# Mutating a nanobody against a deazaflavin-dependent oxidoreductase

The target is a bacterial deazaflavin-dependent oxidoreductase of the nitroreductase family: MSDWNAQVIAEFRANGGKVGGPFEGAPMIIVHAVGAKTGAVREVPLVYLPEDDGTMVIIASAGGAPKHPAWYHNLKANPRIEVEVGTERFAVTAEEIRDEERDLLWERIVAWRPGFGEYQEKTDRIIPLFRLT

The starting binder is a nanobody, numbered sequentially rather than by an antibody scheme: EVKLVESGGGLVQPGGSLRLSCAASGSITNFAELGWYRQTPGKQRDLVADIESDGSTNYGDSVKGRFTISRDNTKNTVYLQMNSLKPEDTAVYYCYGEITANIGYWGQGTQVTVSS

In silico complex, binder last:
Amino acid sequence: MSDWNAQVIAEFRANGGKVGGPFEGAPMIIVHAVGAKTGAVREVPLVYLPEDDGTMVIIASAGGAPKHPAWYHNLKANPRIEVEVGTERFAVTAEEIRDEERDLLWERIVAWRPGFGEYQEKTDRIIPLFRLT
Amino acid sequence: EVKLVESGGGLVQPGGSLRLSCAASGSITNFAELGWYRQTPGKQRDLVADIESDGSTNYGDSVKGRFTISRDNTKNTVYLQMNSLKPEDTAVYYCYGEITANIGYWGQGTQVTVSS
């Protein structure tokens, strides 16, 4: 039995970047994160916020767990990565969004998907955001 | 619409054992990761154990060798077998289930009390 991430990625690739079930209608991205120590590439499926200018925002929520997800550290160490959106695969640079810009964007994210606000309530860490350009 | 429900908590003597269960219900039929965290008053939740859909496991340092996590994907259930319990293991234990690397769900928690 293949793991759940592998099933999600297979469906994403077979269906033009769309994944059904709990992800129906959600904008999905596959991030090819490069390991900070190993250099190995991990395929990380995420829900993302599309911006009007075509950039994309990803949220390092980890469900509100007390530590940042491993892919946060990988993107900090190796910010030039490839992503898959729709049927396309292309290079982006991940830049962490900070300070007042982060806080304003966070308000939009919570309005869009209130569940992210619930994650923030469970942790003292400030949930990081990356812009992919 | 997704619910995670813990069971199996309770009072146990030091050196005893408990088995926690967490069942998922609602529209989700599988998880990328299932796990257990625990929390004492005034502190953040700490990782106890997690298990990915491929069977890979990770444990907190204080529970290695004593606790075993397992999952039954046919029942959408994760288990935590806790052996050799110590008073320091007293906490509320929360189930956590992740469907993507940034979308997850928490249960309401079950109390485990190890009384000397």

The nanobody's CDR1 lies against target Trp4 and Pro22. CDR3 runs past target Phe23, the Pro45–Val47 strand and the Ser61–Pro66 loop, reaching Phe116 and Tyr119, while framework residues meet Ala65, Pro66 and Lys122.

Every structure and outcome here is computed, with no laboratory measurement behind it. Each design is compared with the reference, the best design up to that point.

## 1. N30D

Binder Asn30, in CDR1, rests against target Trp4. With N30D, predicted binding is essentially unaffected. Aspartate packs on the same ring, suggesting that this contact tolerates a negative charge. Binder Gln44 gains contact with target Asp124 without evident benefit, and the reference stands.

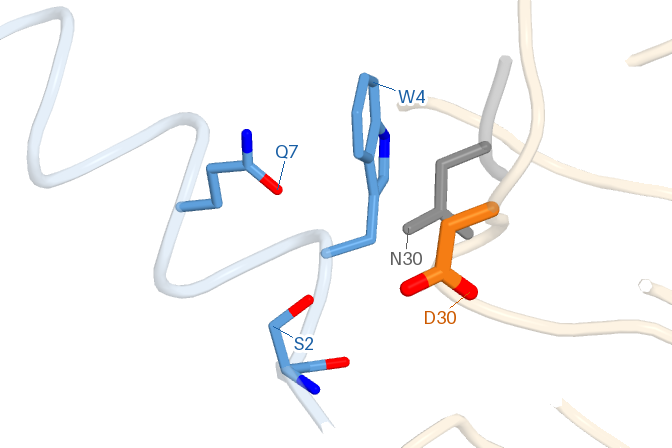
N30D near target Ser2, Trp4 and Gln7, with the old side chain gray, the new one orange and target residues blue. Dashes in these pictures mark polar contacts in a single prediction; the text follows the consensus of the predictions, so the two can differ.

## 2. A32E

Binder Ala32, also in CDR1, packs on target Trp4. Swapped into the reference, A32E impairs predicted binding. Glutamate touches target Met1 and hydrogen-bonds to Ser2 and Asn5, but the pose shifts: binder Ile28 leaves target Pro22, and binder Ile99 loses its backbone bond to Trp4. The long side chain may find partners only at the expense of existing contacts. The mutation is dropped.

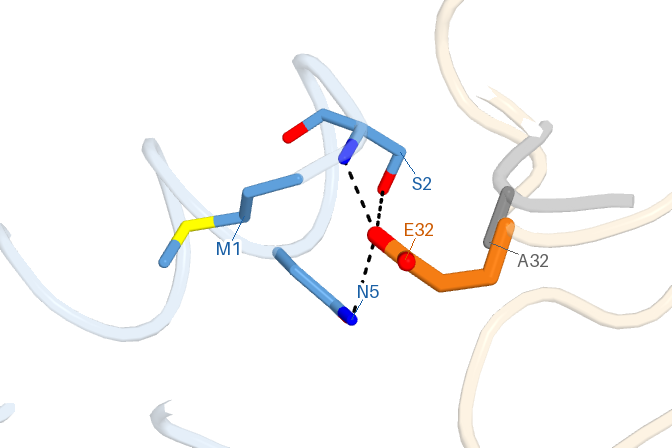
A32E with target Met1, Ser2 and Asn5, the old binder superimposed on the new pose.

## 3. I99W

In CDR3, binder Ile99 packs on target Pro22 and Phe23, and its backbone hydrogen-bonds to Trp4. Per the model, I99W probably impairs recognition. No reliable pose emerges, plausibly because an indole is too bulky to fit among these rings. Ile99 stays.

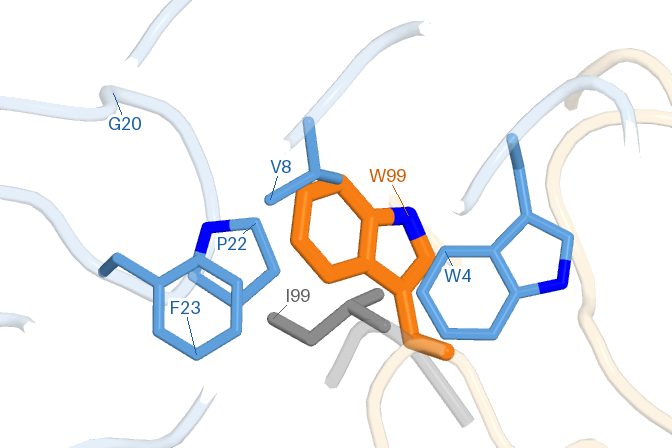
I99W among target Trp4, Val8, Gly20, Pro22 and Phe23.

## 4. S53R

Binder Ser53, in CDR2, only grazes target Asp3 and Trp4. Compared with the reference, S53R produces looser predicted binding. Arginine packs on Trp4 but forms no salt bridge with Asp3. Confining a long, charged side chain may cost more than this packing repays, and serine is retained.

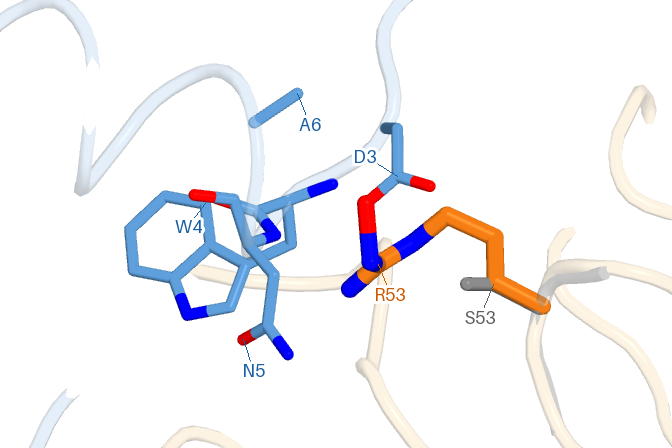
S53R beside target Asp3, Trp4, Asn5 and Ala6, the old binder superimposed on the new pose.

## 5. A32N

Binder Ala32, which leans on target Trp4, now becomes asparagine. Predicted binding improves. Asn32 hydrogen-bonds to the side chain and backbone of target Asn5, and binder Asn30 gains a backbone bond to Trp4, although binder Ile28 loses Pro22. Shorter than glutamate and uncharged, the amide seems to engage this polar patch without displacing the binder. This design becomes the reference.

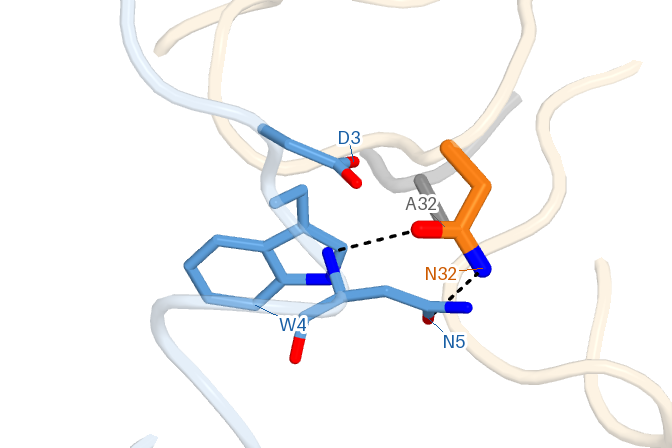
A32N next to target Asp3, Trp4 and Asn5.

## 6. G104A

The backbone of binder Gly104, in CDR3, hydrogen-bonds to target Tyr119. Introducing G104A does not appreciably alter predicted binding. The bond survives and the methyl group finds no new partner, so there appears to be room for it but no reward. Glycine remains.

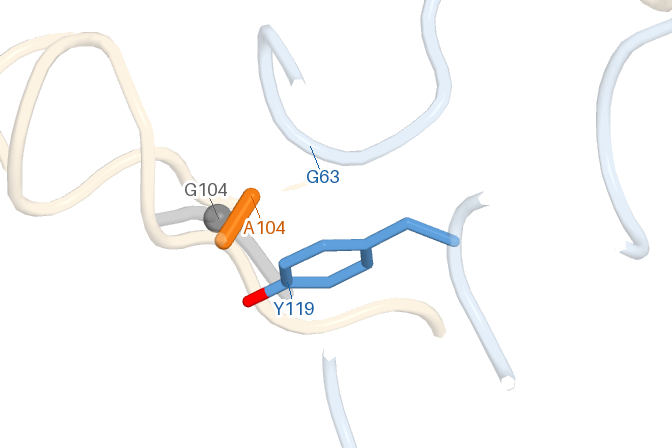
G104A with target Gly63 and Tyr119.

## 7. S53D

In the current reference, binder Ser53 hydrogen-bonds to target Asp3. Per the model, S53D probably leaves recognition intact. Aspartate instead touches Ser2 and bonds to the backbone of Asp3 and Trp4. This looks like an even exchange between short polar side chains, and it is not adopted.

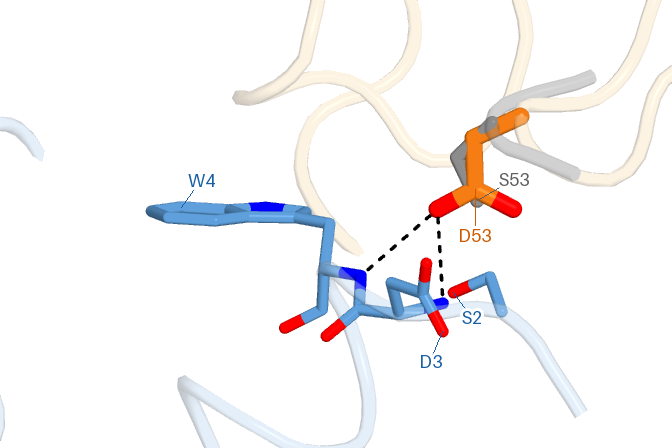
S53D alongside target Ser2, Asp3 and Trp4.

## 8. N102D

Binder Asn102, in CDR3, packs on target Leu46 and bonds to the backbone of Val47 and Ile59, while its own backbone bonds to Ser61. N102D produces tighter predicted binding than the reference.

Aspartate gives up the Ile59 bond, keeps the other contacts and adds a backbone-to-backbone bond with target Gly63. Binder Thr100 also settles against target Pro45. A carboxylate accepts hydrogen bonds well from backbone NH groups, which may help seat the loop. The new reference carries A32N and N102D.

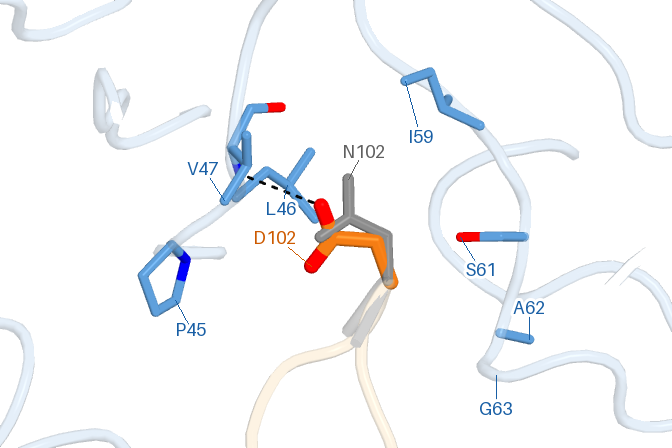
N102D amid target Pro45, Leu46, Val47, Ile59, Ser61, Ala62 and Gly63.

## 9. Y96S

At the base of CDR3, binder Tyr96 lies on target Gly63 and hydrogen-bonds to the backbone of Ala62. With Y96S, predicted binding suffers badly. Serine makes no lasting target contact, and the binder's Gln44 and Thr100 lose their contacts with target Thr123 and Pro45, respectively. Glycine leaves its backbone exposed for a flat ring to cover, and serine is probably too short to do so. The reference is unchanged.

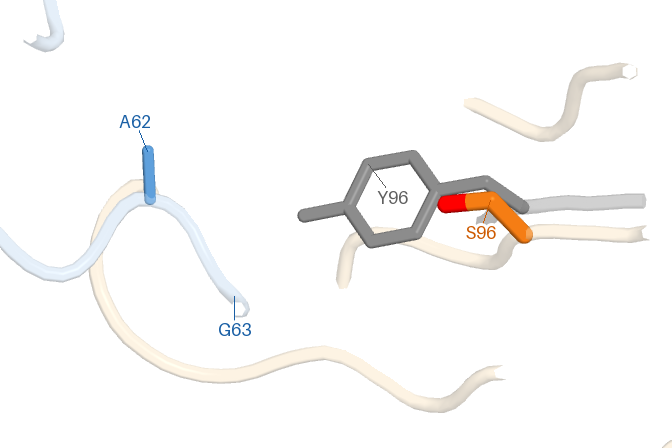
Y96S opposite target Ala62 and Gly63.

## 10. Y96F and Y105N

Both mutations are in CDR3, where binder Tyr96 contacts target Ala62 and Gly63, and binder Tyr105 just brushes target Pro22. Swapped into the reference, the pair boosts predicted binding.

Phe96 still covers Gly63 but cannot hydrogen-bond to Ala62, and Asn105 has no persistent target contact. Binder Asn32 gains a bond to target Ser2. The hydroxyl at 96 appears dispensable, but the contacts do not clearly explain the gain, and neither mutation can be credited alone. Both join the reference.

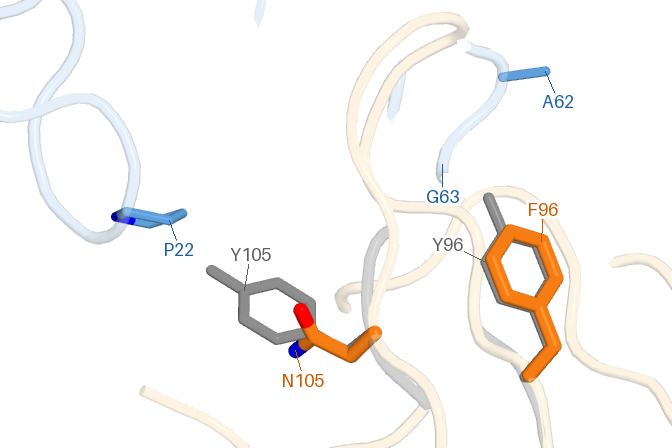
Y96F and Y105N with target Pro22, Ala62 and Gly63.

## 11. I103L

Binder Ile103, in CDR3, packs on target Phe23 and Val47. Per the model, I103L probably preserves recognition. Leucine keeps Phe23 and trades Val47 for Phe116 and Tyr119, while binder Ile99 stops packing on Trp4. This hydrophobic patch seems to accept either isomer, and isoleucine stays.

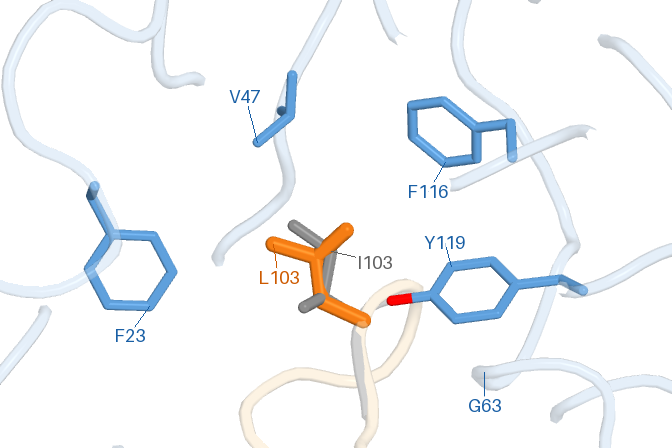
I103L surrounded by target Phe23, Val47, Gly63, Phe116 and Tyr119.

## 12. F96M and D102L

Binder Phe96 covers target Gly63, while binder Asp102 touches Leu46 and bonds to Val47, Ser61 and Gly63. Together, F96M and D102L produce much looser predicted binding, with no dependable pose. Methionine lacks a flat ring, and leucine's side chain cannot accept hydrogen bonds. Either loss could be responsible, and both mutations are discarded.

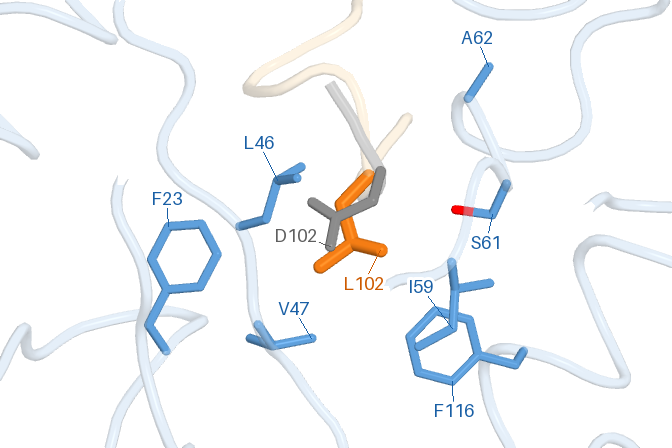
D102L with target Phe23, Leu46, Val47, Ile59, Ser61, Ala62 and Phe116.

## 13. F96V and I103V

This design shrinks binder Phe96, on target Gly63, and binder Ile103, on target Phe23 and Val47. Predicted binding suffers severely, and the model cannot place the binder with confidence. The valines may leave gaps at both surfaces, though their separate effects are unknown. Neither is kept.

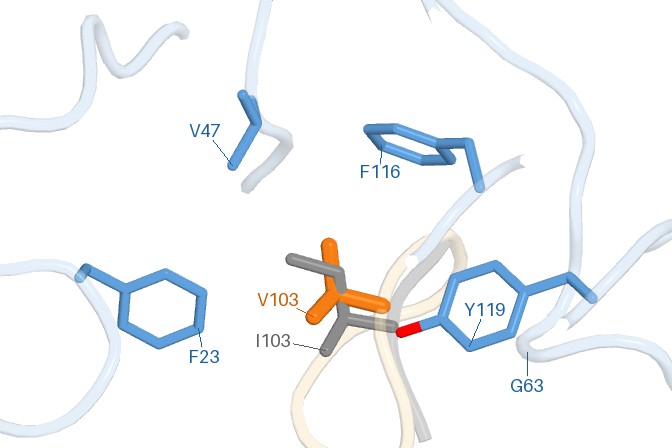
I103V facing target Phe23, Val47, Gly63, Phe116 and Tyr119.

## 14. T29S and G104D

Binder Thr29, in CDR1, hardly reaches target Trp4, while binder Gly104 bonds through its backbone to Tyr119. Placed in the reference, T29S and G104D greatly impair predicted binding, leaving no trustworthy pose. Position 104 tolerates alanine, but a larger, charged group might crowd the target's Gly63 loop. A contribution from T29S cannot be excluded, and the reference stands.

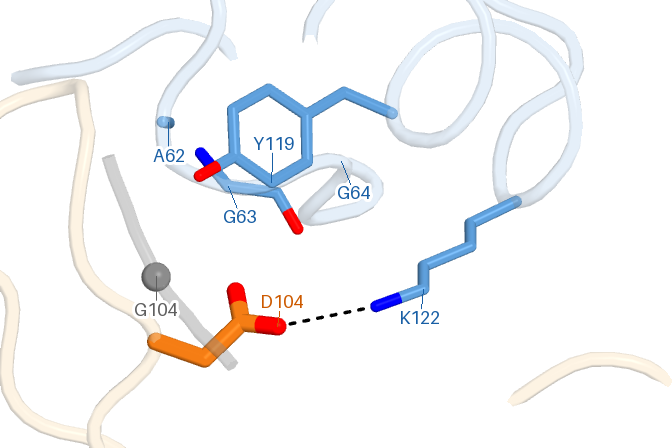
G104D near target Ala62, Gly63, Gly64, Tyr119 and Lys122.

## 15. F96Y and I103F

Binder Phe96, over target Gly63, reverts to tyrosine, and binder Ile103, against target Phe23 and Val47, becomes phenylalanine. Per the model, the pair probably weakens recognition sharply.

Tyr96 regains its bond to Ala62, while Phe103 packs on Val47, Phe116 and Tyr119 but not Phe23. Earlier references carry Tyr96, so an awkward fit of the ring at 103 is plausible, although the reversion may also cost something. Both are dropped.

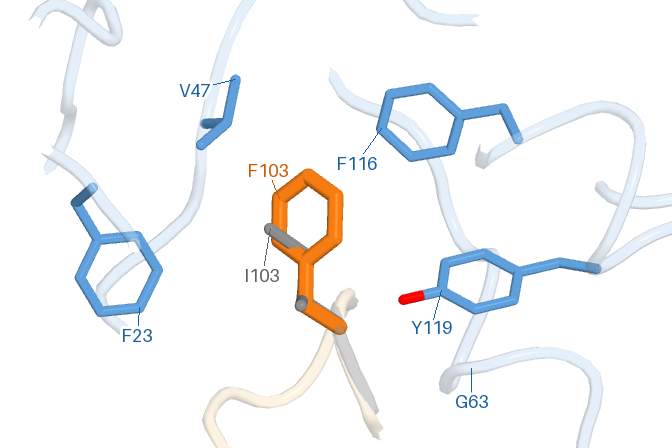
I103F among target Phe23, Val47, Gly63, Phe116 and Tyr119.

## 16. N30E and T100V

Binder Asn30 packs on target Trp4 and bonds to it through its backbone, and binder Thr100, in CDR3, rests on target Phe23. N30E with T100V produces far looser predicted binding than the reference.

Glu30 keeps the Trp4 contacts, and Val100 touches both Phe23 and Pro45. However, binder Ala101 and Asp102 lose their backbone bonds to target Ala62 and Gly63, respectively. The added packing may come with a displaced CDR3, though neither mutation is isolated. The reference is retained.

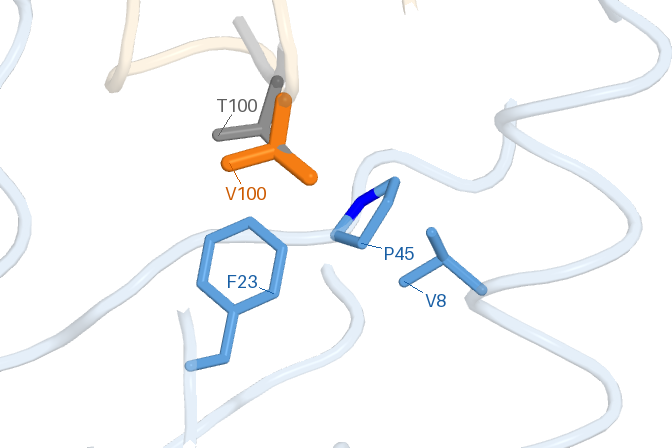
T100V beside target Val8, Phe23 and Pro45.

## 17. A101L

Binder Ala101, in CDR3, forms a backbone-to-backbone hydrogen bond with target Ala62. With A101L, predicted binding suffers greatly. Leucine keeps that bond and adds packing on target Val44 and Trp71, so the contacts do not explain the loss. Its bulk may strain the loop, and alanine stays.

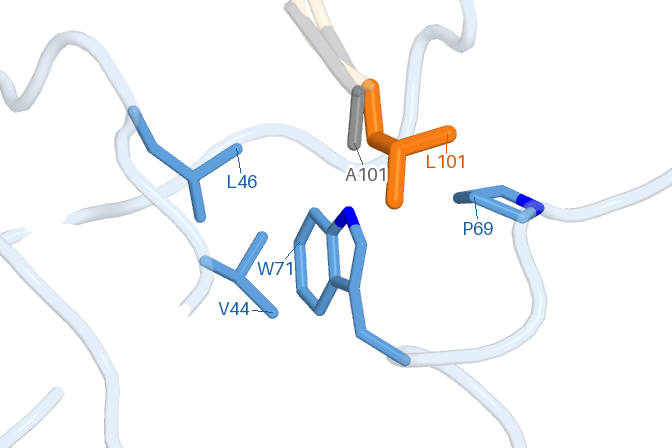
A101L with target Val44, Leu46, Pro69 and Trp71.

## What this target wants from a binder

The best overall is design 10, which carries A32N, Y96F, N102D and Y105N and is predicted to bind far better than the starting nanobody, with a confidently modelled interface.

Its sequence is: EVKLVESGGGLVQPGGSLRLSCAASGSITNFNELGWYRQTPGKQRDLVADIESDGSTNYGDSVKGRFTISRDNTKNTVYLQMNSLKPEDTAVYYCFGEITADIGNWGQGTQVTVSS

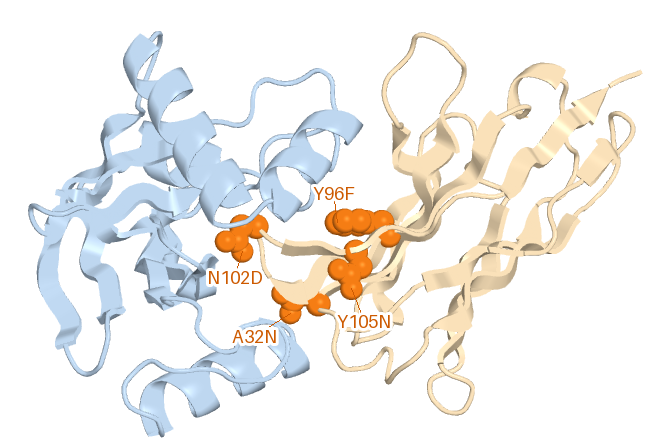
The final complex, with the target pale blue, the binder pale orange and side chains that differ from the start as orange spheres.

The predictions favor a CDR3 closely fitted to the target's backbone. Binder position 102 does best with aspartate, bonding to the Val47 strand and the Ser61–Gly63 loop. Position 96 favors an aromatic ring over target Gly63, with phenylalanine appearing in the best design alongside Asn105. Small residues suit 101 and 104, whose backbones bond to target Ala62 and Tyr119.

Around target Phe23, the model favors moderate size: isoleucine at binder position 99 and isoleucine or leucine at 103, with Thr100 retained. Near the target's N-terminus, it favors asparagine at 32 and tolerates short polar residues at 30 and 53. The binder's framework residues Tyr37, Gln44, Arg45 and Trp106, never mutated here, complete the interface around target Gly63, Pro66 and Lys122–Asp124.

The predictions argue against bulk at 99 or 101, glutamate at 32, arginine at 53 and loss of the ring at 96. Leu102, Val103, Phe103, Asp104 and Val100 are also suspect, though each appears only with another mutation. On this surface, extra contacts alone do not ensure better predicted binding, and the favored designs preserve CDR3's backbone hydrogen bonding.